Designing a minibinder against a DUF6396 protein

The target is a DUF6396 domain-containing protein from Aggregatibacter actinomycetemcomitans: MGIASRFLGINYEGKKEYSKALMAFYQGVKNGDSQSAGWLITVFSDKNSNNTEFSELPTDVERASQYKIIEDYLSEKDYLQPKVPDLDEIVPLPPAPLPAWDGKIAFQNWFEGEAPPEPLTKPI

The starting design is a 71-residue minibinder: PPAGMSDPEYARKMEAERLENGVLLPLVDRYESVHLQIKAISDGVELKALRAENAALATAIEAAIAEIENP

Predicted starting complex, target first:
């Protein structure tokens, strides 16, 4: 349940349990919740004075950009209910380094790699 | 129902999806909105009211999650 993970992330953030909040949002993304990805974008893209809420995380514009790609895909393709079980391999949380990534989640490669449904044959 | 799924199993799955999309999602979206307003606000009276609303929403959310998992 990606929605439940987002709730937990927000709840942990409000309690100032920032490591738990981060992990909950990350799990929300794995479960396909686009708004959890939005929270991760903010964590890595904003270095102003309030970034102390995730204080051991430096600004990481590339990581924020990659979560944005995921956010956009999950939001646009919400009707397919895509998941991101491959998140650890494409946009992991620090301290893991960012791997080389082509901007496509495994669900997208599977969906696009499978031909679209065969053209409908009109009944005679 | 989908092949390999019993009628009671399908009914439980459909009810869980109904609760998730119809109950849990609106509650979590509202909880998030109020949370962000709390972070932006400086008025102590308004802040106390918003925190009370979010506490009530958190309780409702936890109840909805429990119902989805143990209908």
């Amino acid at each position: 349940m990606g929605i439940a993970s987002r709730f937990l992330g927000i709840n942990y953030e409000g309690k100032k349990e920032y490591s738990k909040a981060l992990m909950a949002f990350y799990q929300g993304v794995k479960n396909g919740d686009s708004q959890s990805a939005g929270w991760l974008i903010t964590v890595f893209s904003d270095k102003n004075s309030n970034n102390t809420e995730f204080s051991e995380l430096p600004t990481d514009v590339e990581r924020a950009s990659q979560y944005k790609i995921i956010e956009d895909y999950l939001s646009e393709k919400d009707y397919l209910q895509p998941k991101v079980p491959d998140l650890d391999e494409i946009v992991p949380l620090p301290p893991a380094p960012l791997p080389a990534w082509d901007g496509k989640i495994a669900f997208q490669n599977w969906f696009e790699g499978e031909a679209p449904p065969e053209p409908l044959t009109k009944p005679i | 129902p989908p092949a390999g799924m019993s009628d009671p199993e399908y009914a439980r799955k459909m009810e869980a999806e109904r609760l998730e999309n119809g109950v849990l999602l609106p509650l979590v979206d509202r909880y998030e909105s109020v949370h962000l307003q709390i972070k932006a606000i400086s008025d102590g009276v308004e802040l106390k009211a918003l925190r009370a609303e979010n506490a009530a929403l958190a309780t409702a959310i936890e109840a909805a999650i429990a119902e989805i998992e143990n209908p």

The site is mostly helical. Target M1, I3, A4, F7 and I10 form a nonpolar strip, with target W39 nearby and polar groups supplied by target R6, N11, E13, Q35 and E53. The binder's first helix runs along this surface from E20 to K39, while its second meets target F7, A4 and M1.

Structures and outcomes here are all computed, so a prediction settles each comparison and nothing is measured. Each mutant is made from the best design so far, called the template, and compared with it. Substitutions are always in the binder, and target residues are marked as such.

1. What does L36W/A58L do? It comes out behind in the prediction. L36 on the first helix rests against target W39, and A58 on the second against target F7. Both replacements are larger, so crowding is plausible, but the mutant cannot be placed reliably on the target and neither substitution can be singled out.

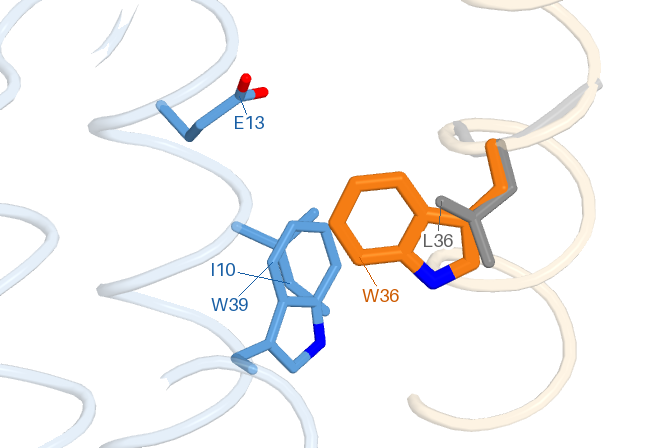
L36W is overlaid on the template's pose near target I10, E13 and W39, with the old side chain gray, the new one orange and target residues blue. Dashes in these pictures mark polar contacts in a single prediction; the description keeps to bonds found in a majority of the models.

2. How does Y31L/E32W/H35Q fare? This mutant falls far behind in the prediction. All three original residues touch target I10. Y31 also hydrogen-bonds to target N11 and H35 to target E13, while E32 forms a salt bridge with target R6 and hydrogen bonds with target Q35 and W39. No dependable complex emerges, perhaps because leucine and tryptophan cannot reproduce that polar network.

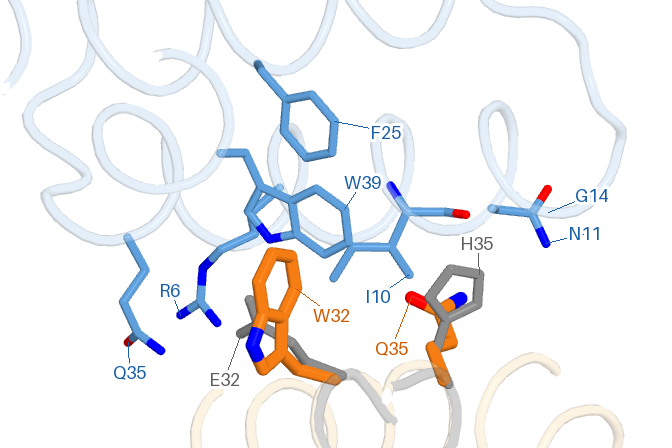
E32W and H35Q are overlaid on the template's pose near target R6, I10, Q35 and W39.

3. What happens with D29N/A64V? The pair is expected to help, and it becomes the template. D29's salt bridge with target R6 gives way to a hydrogen bond from the similarly sized, neutral N29. Position 64 has no lasting target contact in either form. Since E32 already pairs with target R6, a second negative charge may be unnecessary, though the gain could come from either substitution.

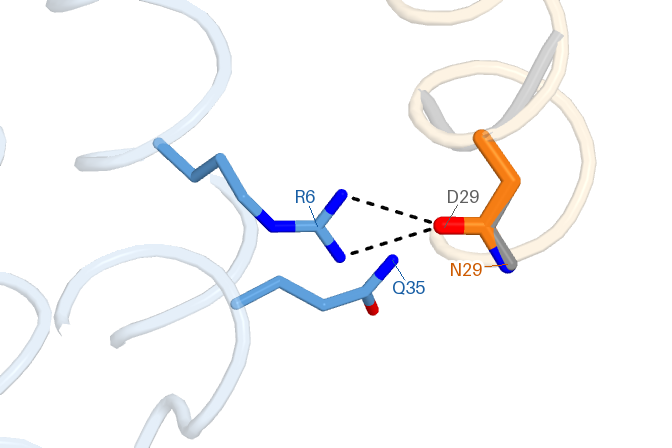
D29N is shown with target R6 and Q35.

4. Where does L25W/I61T land? It lands far behind in the prediction, without a trustworthy placement. L25 covers target I3 from the first helix, and I61 meets target F7 from the second. Tryptophan may be too bulky for the former contact, or the smaller, polar threonine may cover the phenyl ring poorly.

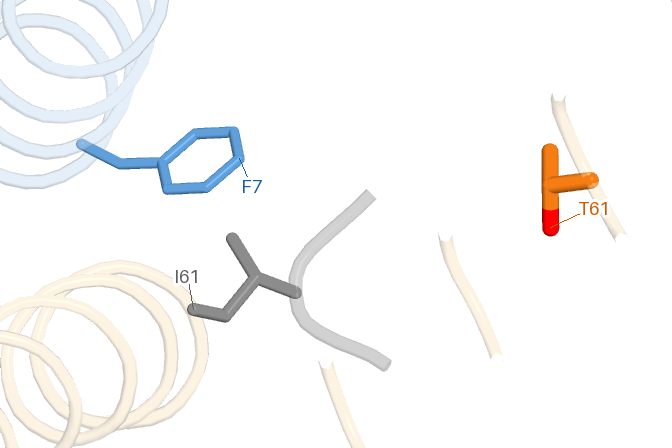
I61T is overlaid on the template's pose beside target F7.

5. What is the effect of E17F/E20K/L24V? Together they are expected to hurt badly. E17 has no regular partner on the target, whereas E20 lies against target M1 and L24 against target I3. Reversing a charge and shortening a nonpolar side chain could loosen this end of the interface, but the mutant's position is too uncertain to show it.

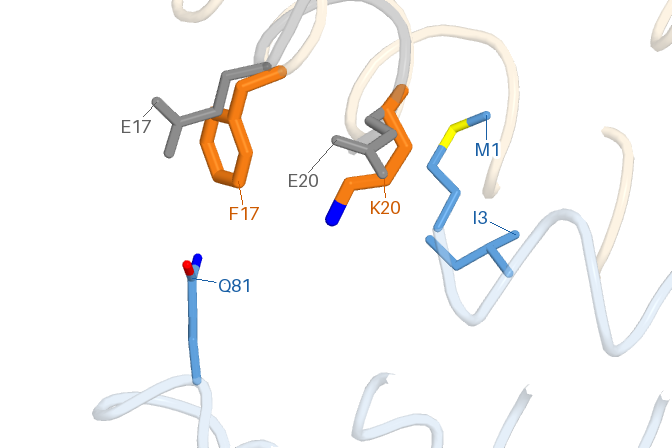
E20K and E17F are overlaid on the template's pose near target M1, I3 and Q81.

6. What does N54S do on its own? It comes out ahead in the prediction and is carried forward. Neither asparagine nor serine at this second-helix position keeps contact with the target, although I65 now reaches target F7. The smaller side chain might let the helix settle differently, which would make the benefit indirect.

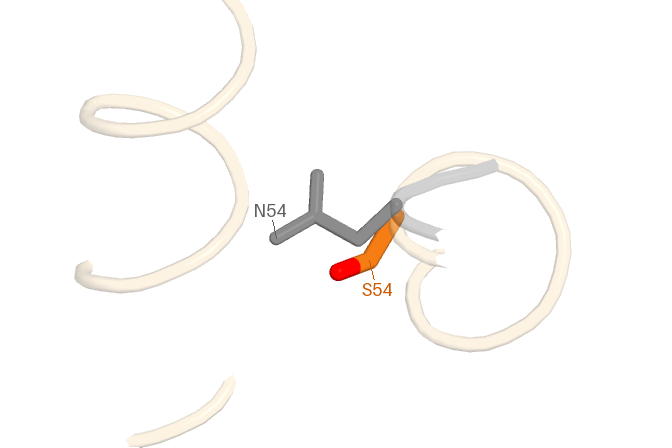
N54S is shown with no target residue close enough to draw.

7. How does V28W/I65F compare? The prediction puts it far behind. V28 nestles among target I3, R6 and F7, and I65 touches target A4 and F7. With large rings at both positions, no clear binding arrangement is found. A likely reading is that one or both hold the helices away from the nonpolar strip.

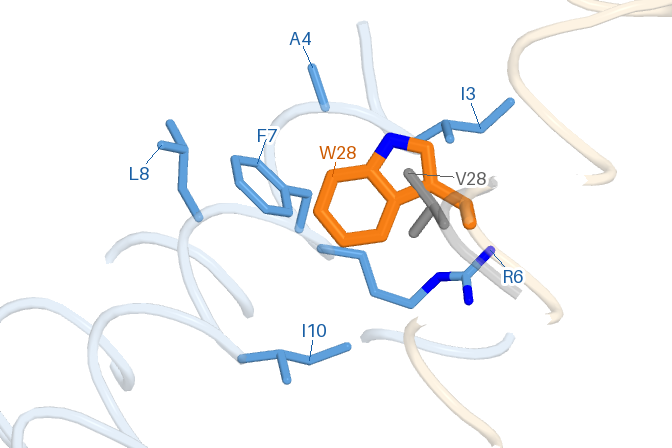
V28W is overlaid on the template's pose among target I3, A4, R6, F7, L8 and I10.

8. What comes of L25I/Y31F? It is expected to hurt a great deal, and the binder's placement becomes uncertain. Isoleucine moves the branch point of the side chain facing target I3. Phenylalanine keeps the ring that lay against target F7 and I10 but lacks the hydroxyl for bonding to target N11. That missing group is a reasonable suspect, though L25I may contribute.

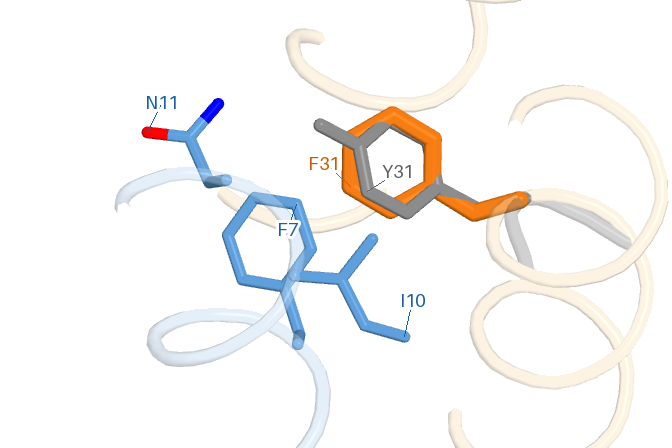
Y31F is overlaid on the template's pose near target F7, I10 and N11.

9. What about V28L/I65L? It comes out far behind in the prediction. L28 still touches target I3, R6 and F7, and L65 still touches target A4 and F7. Elsewhere, N29 loses its hydrogen bond to target R6, E32 loses its bond to target Q35, and H35 parts from target W39, while K39 gains packing against target E13. The leucines may shift the binder enough to disturb neighboring contacts while keeping their own.

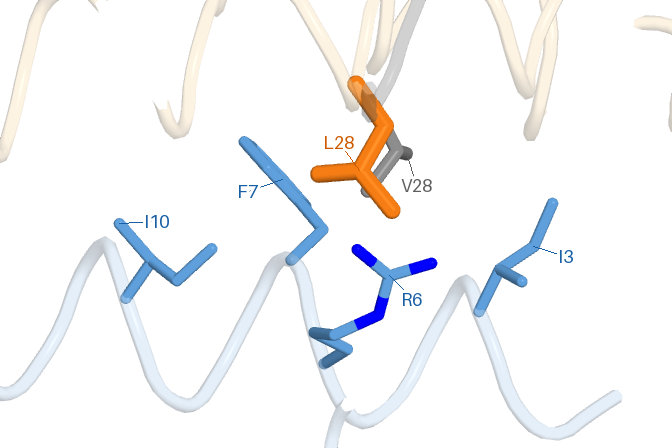
V28L is shown among target I3, R6, F7 and I10.

10. How does L25A/L36M turn out? It draws about level in the prediction, so the template stays. A25 only grazes target I3, while the flexible, nonpolar M36 takes over leucine's contact with target W39. E32's hydrogen bond to target Q35 and I65's contact with target F7 both disappear, suggesting that neither is essential.

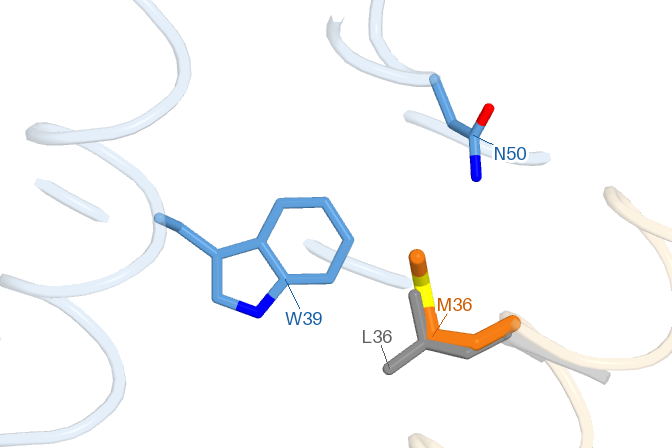
L36M is shown with target W39 and N50.

11. What follows from V28M/E32P? The pair is expected to hurt severely, leaving no reliable picture of the complex. Methionine lengthens the side chain lodged among target I3, R6 and F7. Proline removes the carboxylate that engaged target R6, Q35 and W39 and, lacking a backbone amide hydrogen, may also distort the first helix.

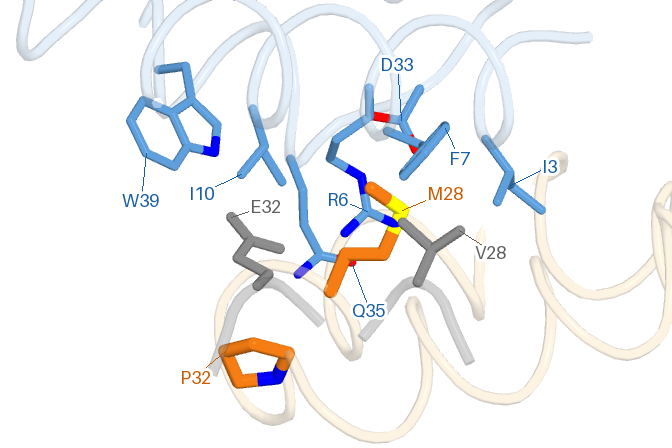
E32P and V28M are overlaid on the template's pose near target I3, R6, F7, Q35 and W39.

12. Where does Y31F/K39Y stand? It is far behind in the prediction, with its position on the target unresolved. Y31F removes the hydroxyl that reached target N11, and K39Y removes the positive charge paired with target E13. Both mutants containing F31 fare poorly, which points toward a role for the hydroxyl without isolating it.

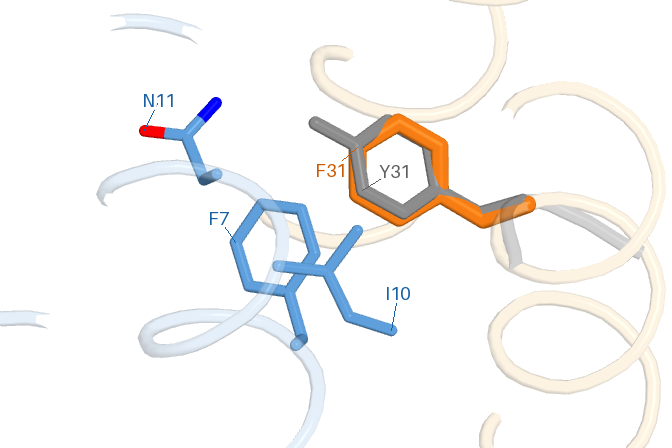
Y31F is overlaid on the template's pose beside target F7, I10 and N11.

13. What does V28L/Y31T bring? It is expected to hurt heavily. Leucine adds bulk beside target I3, R6 and F7. Threonine offers a hydroxyl, but is probably too short to reach target N11 or cover target F7 and I10 as tyrosine does. The modelled complex is too doubtful to confirm either idea.

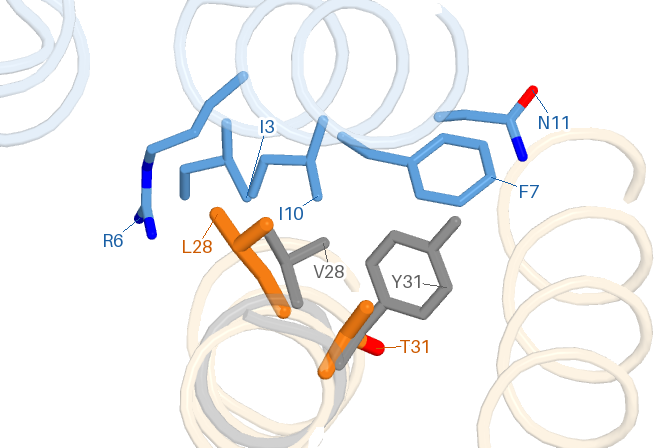
V28L and Y31T are overlaid on the template's pose near target I3, R6, F7, I10 and N11.

14. How does L25R/K39E/A58G do? It trails far behind in the prediction and finds no convincing fit. Arginine brings a charge to the position facing nonpolar target I3, and glutamate replaces the salt bridge to target E13 with likely repulsion. Glycine removes the methyl group that touched target F7 and tends to weaken helices. Any of these could contribute.

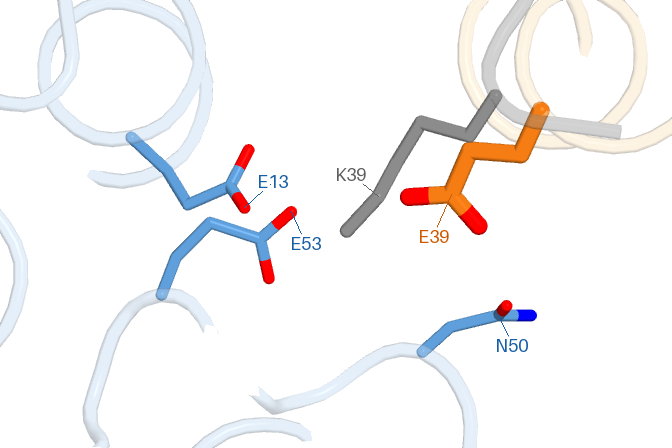
K39E is overlaid on the template's pose near target E13, N50 and E53.

15. What does Y31D do alone? It comes out far behind in the prediction. The short, charged aspartate only brushes target F7 and I10 and makes no hydrogen bond to target N11. N29 gains a bond to target Q35 as E32 loses its own, and I65 leaves target F7. Here the loss traces to position 31, probably because tyrosine supplies both nonpolar cover and a polar tip.

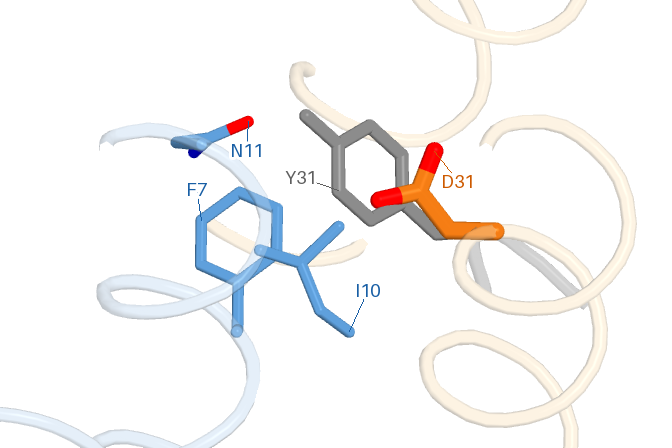
Y31D is shown with target F7, I10 and N11.

16. What is the result of E32K/H35Y/E69D? The set is expected to hurt greatly, and its contacts cannot be read with confidence. Lysine puts a positive charge where E32 paired with target R6. Tyrosine may be too large for the spot where H35 touches target I10 and W39 and bonds to target E13. E69 has no persistent target contact in this template, making it a less likely cause.

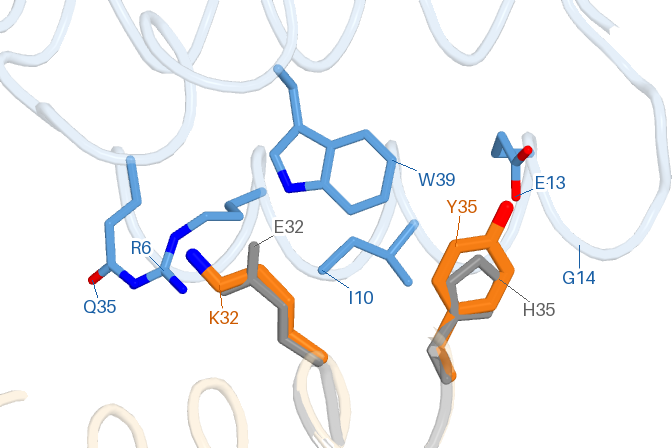
H35Y and E32K are overlaid on the template's pose near target R6, I10, E13, Q35 and W39.

17. How does I41S/E46R/E67Q fare? It comes out ahead in the prediction, and all three substitutions join the template. Position 41 lies in a loop and the others on the second helix, and none holds a target contact before or after. The contacts do not explain the gain, though a more polar loop or a less negative surface might play a part.

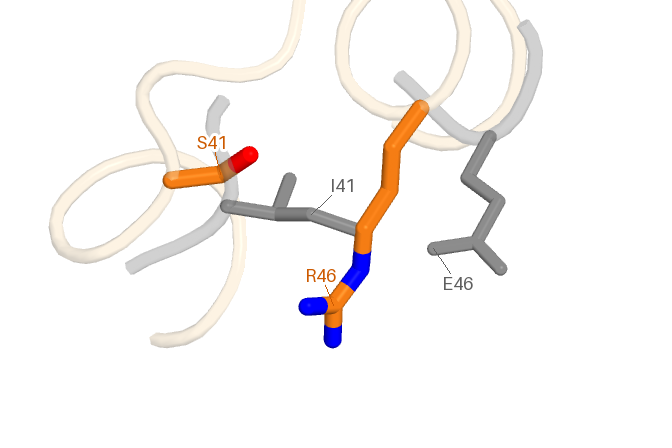
I41S and E46R are shown with no target residue close enough to draw.

18. What happens with E20K/L36K? The prediction leaves it far behind, with no well-defined complex. E20 lies against target M1 and I3, and L36 against target W39. Lysine may be a poor replacement for leucine's nonpolar surface, which methionine seems able to supply. E20K also appears in mutant 5, but never alone, so its share is unknown.

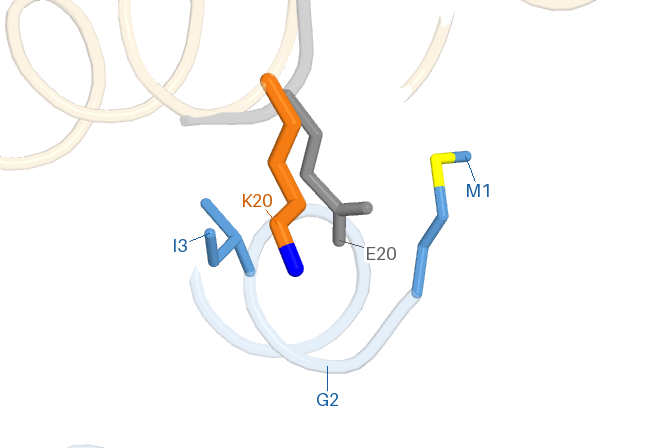
E20K is overlaid on the template's pose near target M1, G2 and I3.

The best design is mutant 17, carrying D29N/I41S/E46R/N54S/A64V/E67Q: PPAGMSDPEYARKMEAERLENGVLLPLVNRYESVHLQIKASSDGVRLKALRAESAALATAIEAVIAQIENP

It comes out far ahead of the starting design in the prediction, and its interface is modelled with confidence. Of its substituted residues, only N29 is in regular contact with the target.

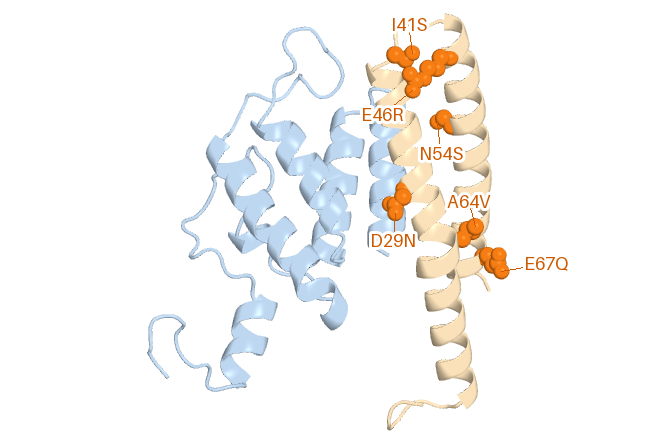
The final complex is shown with the target pale blue, the binder pale orange and side chains that differ from the start as orange spheres.

The predictions favor a binder that covers the target's nonpolar strip with closely fitting side chains: L24 and V28 at target I3, A58 and I61 at target F7, I65 at target A4 and I68 at target M1. Tyrosine at 31 has the clearest individual support, with its ring against target F7 and I10 and its hydroxyl at target N11. Compact valine looks preferable at 28, since every mutant that enlarges it falls far behind, though each carries another substitution.

Around that core, the favored pattern is an acidic E32 for target R6 and W39, a hydrogen-bonding H35 and a basic K39 for target E13, and a nonpolar residue at 36 for target W39. Neutral asparagine serves at 29, and alanine at 25 is tolerated together with methionine at 36.

Judging mostly from combined substitutions, the predictions argue against extra bulk around target F7, proline in the first helix, new charges at 25 or 36, and charge reversals at 20, 32 or 39. They favor keeping the central contacts intact and looking for gains at position 29 and away from the interface.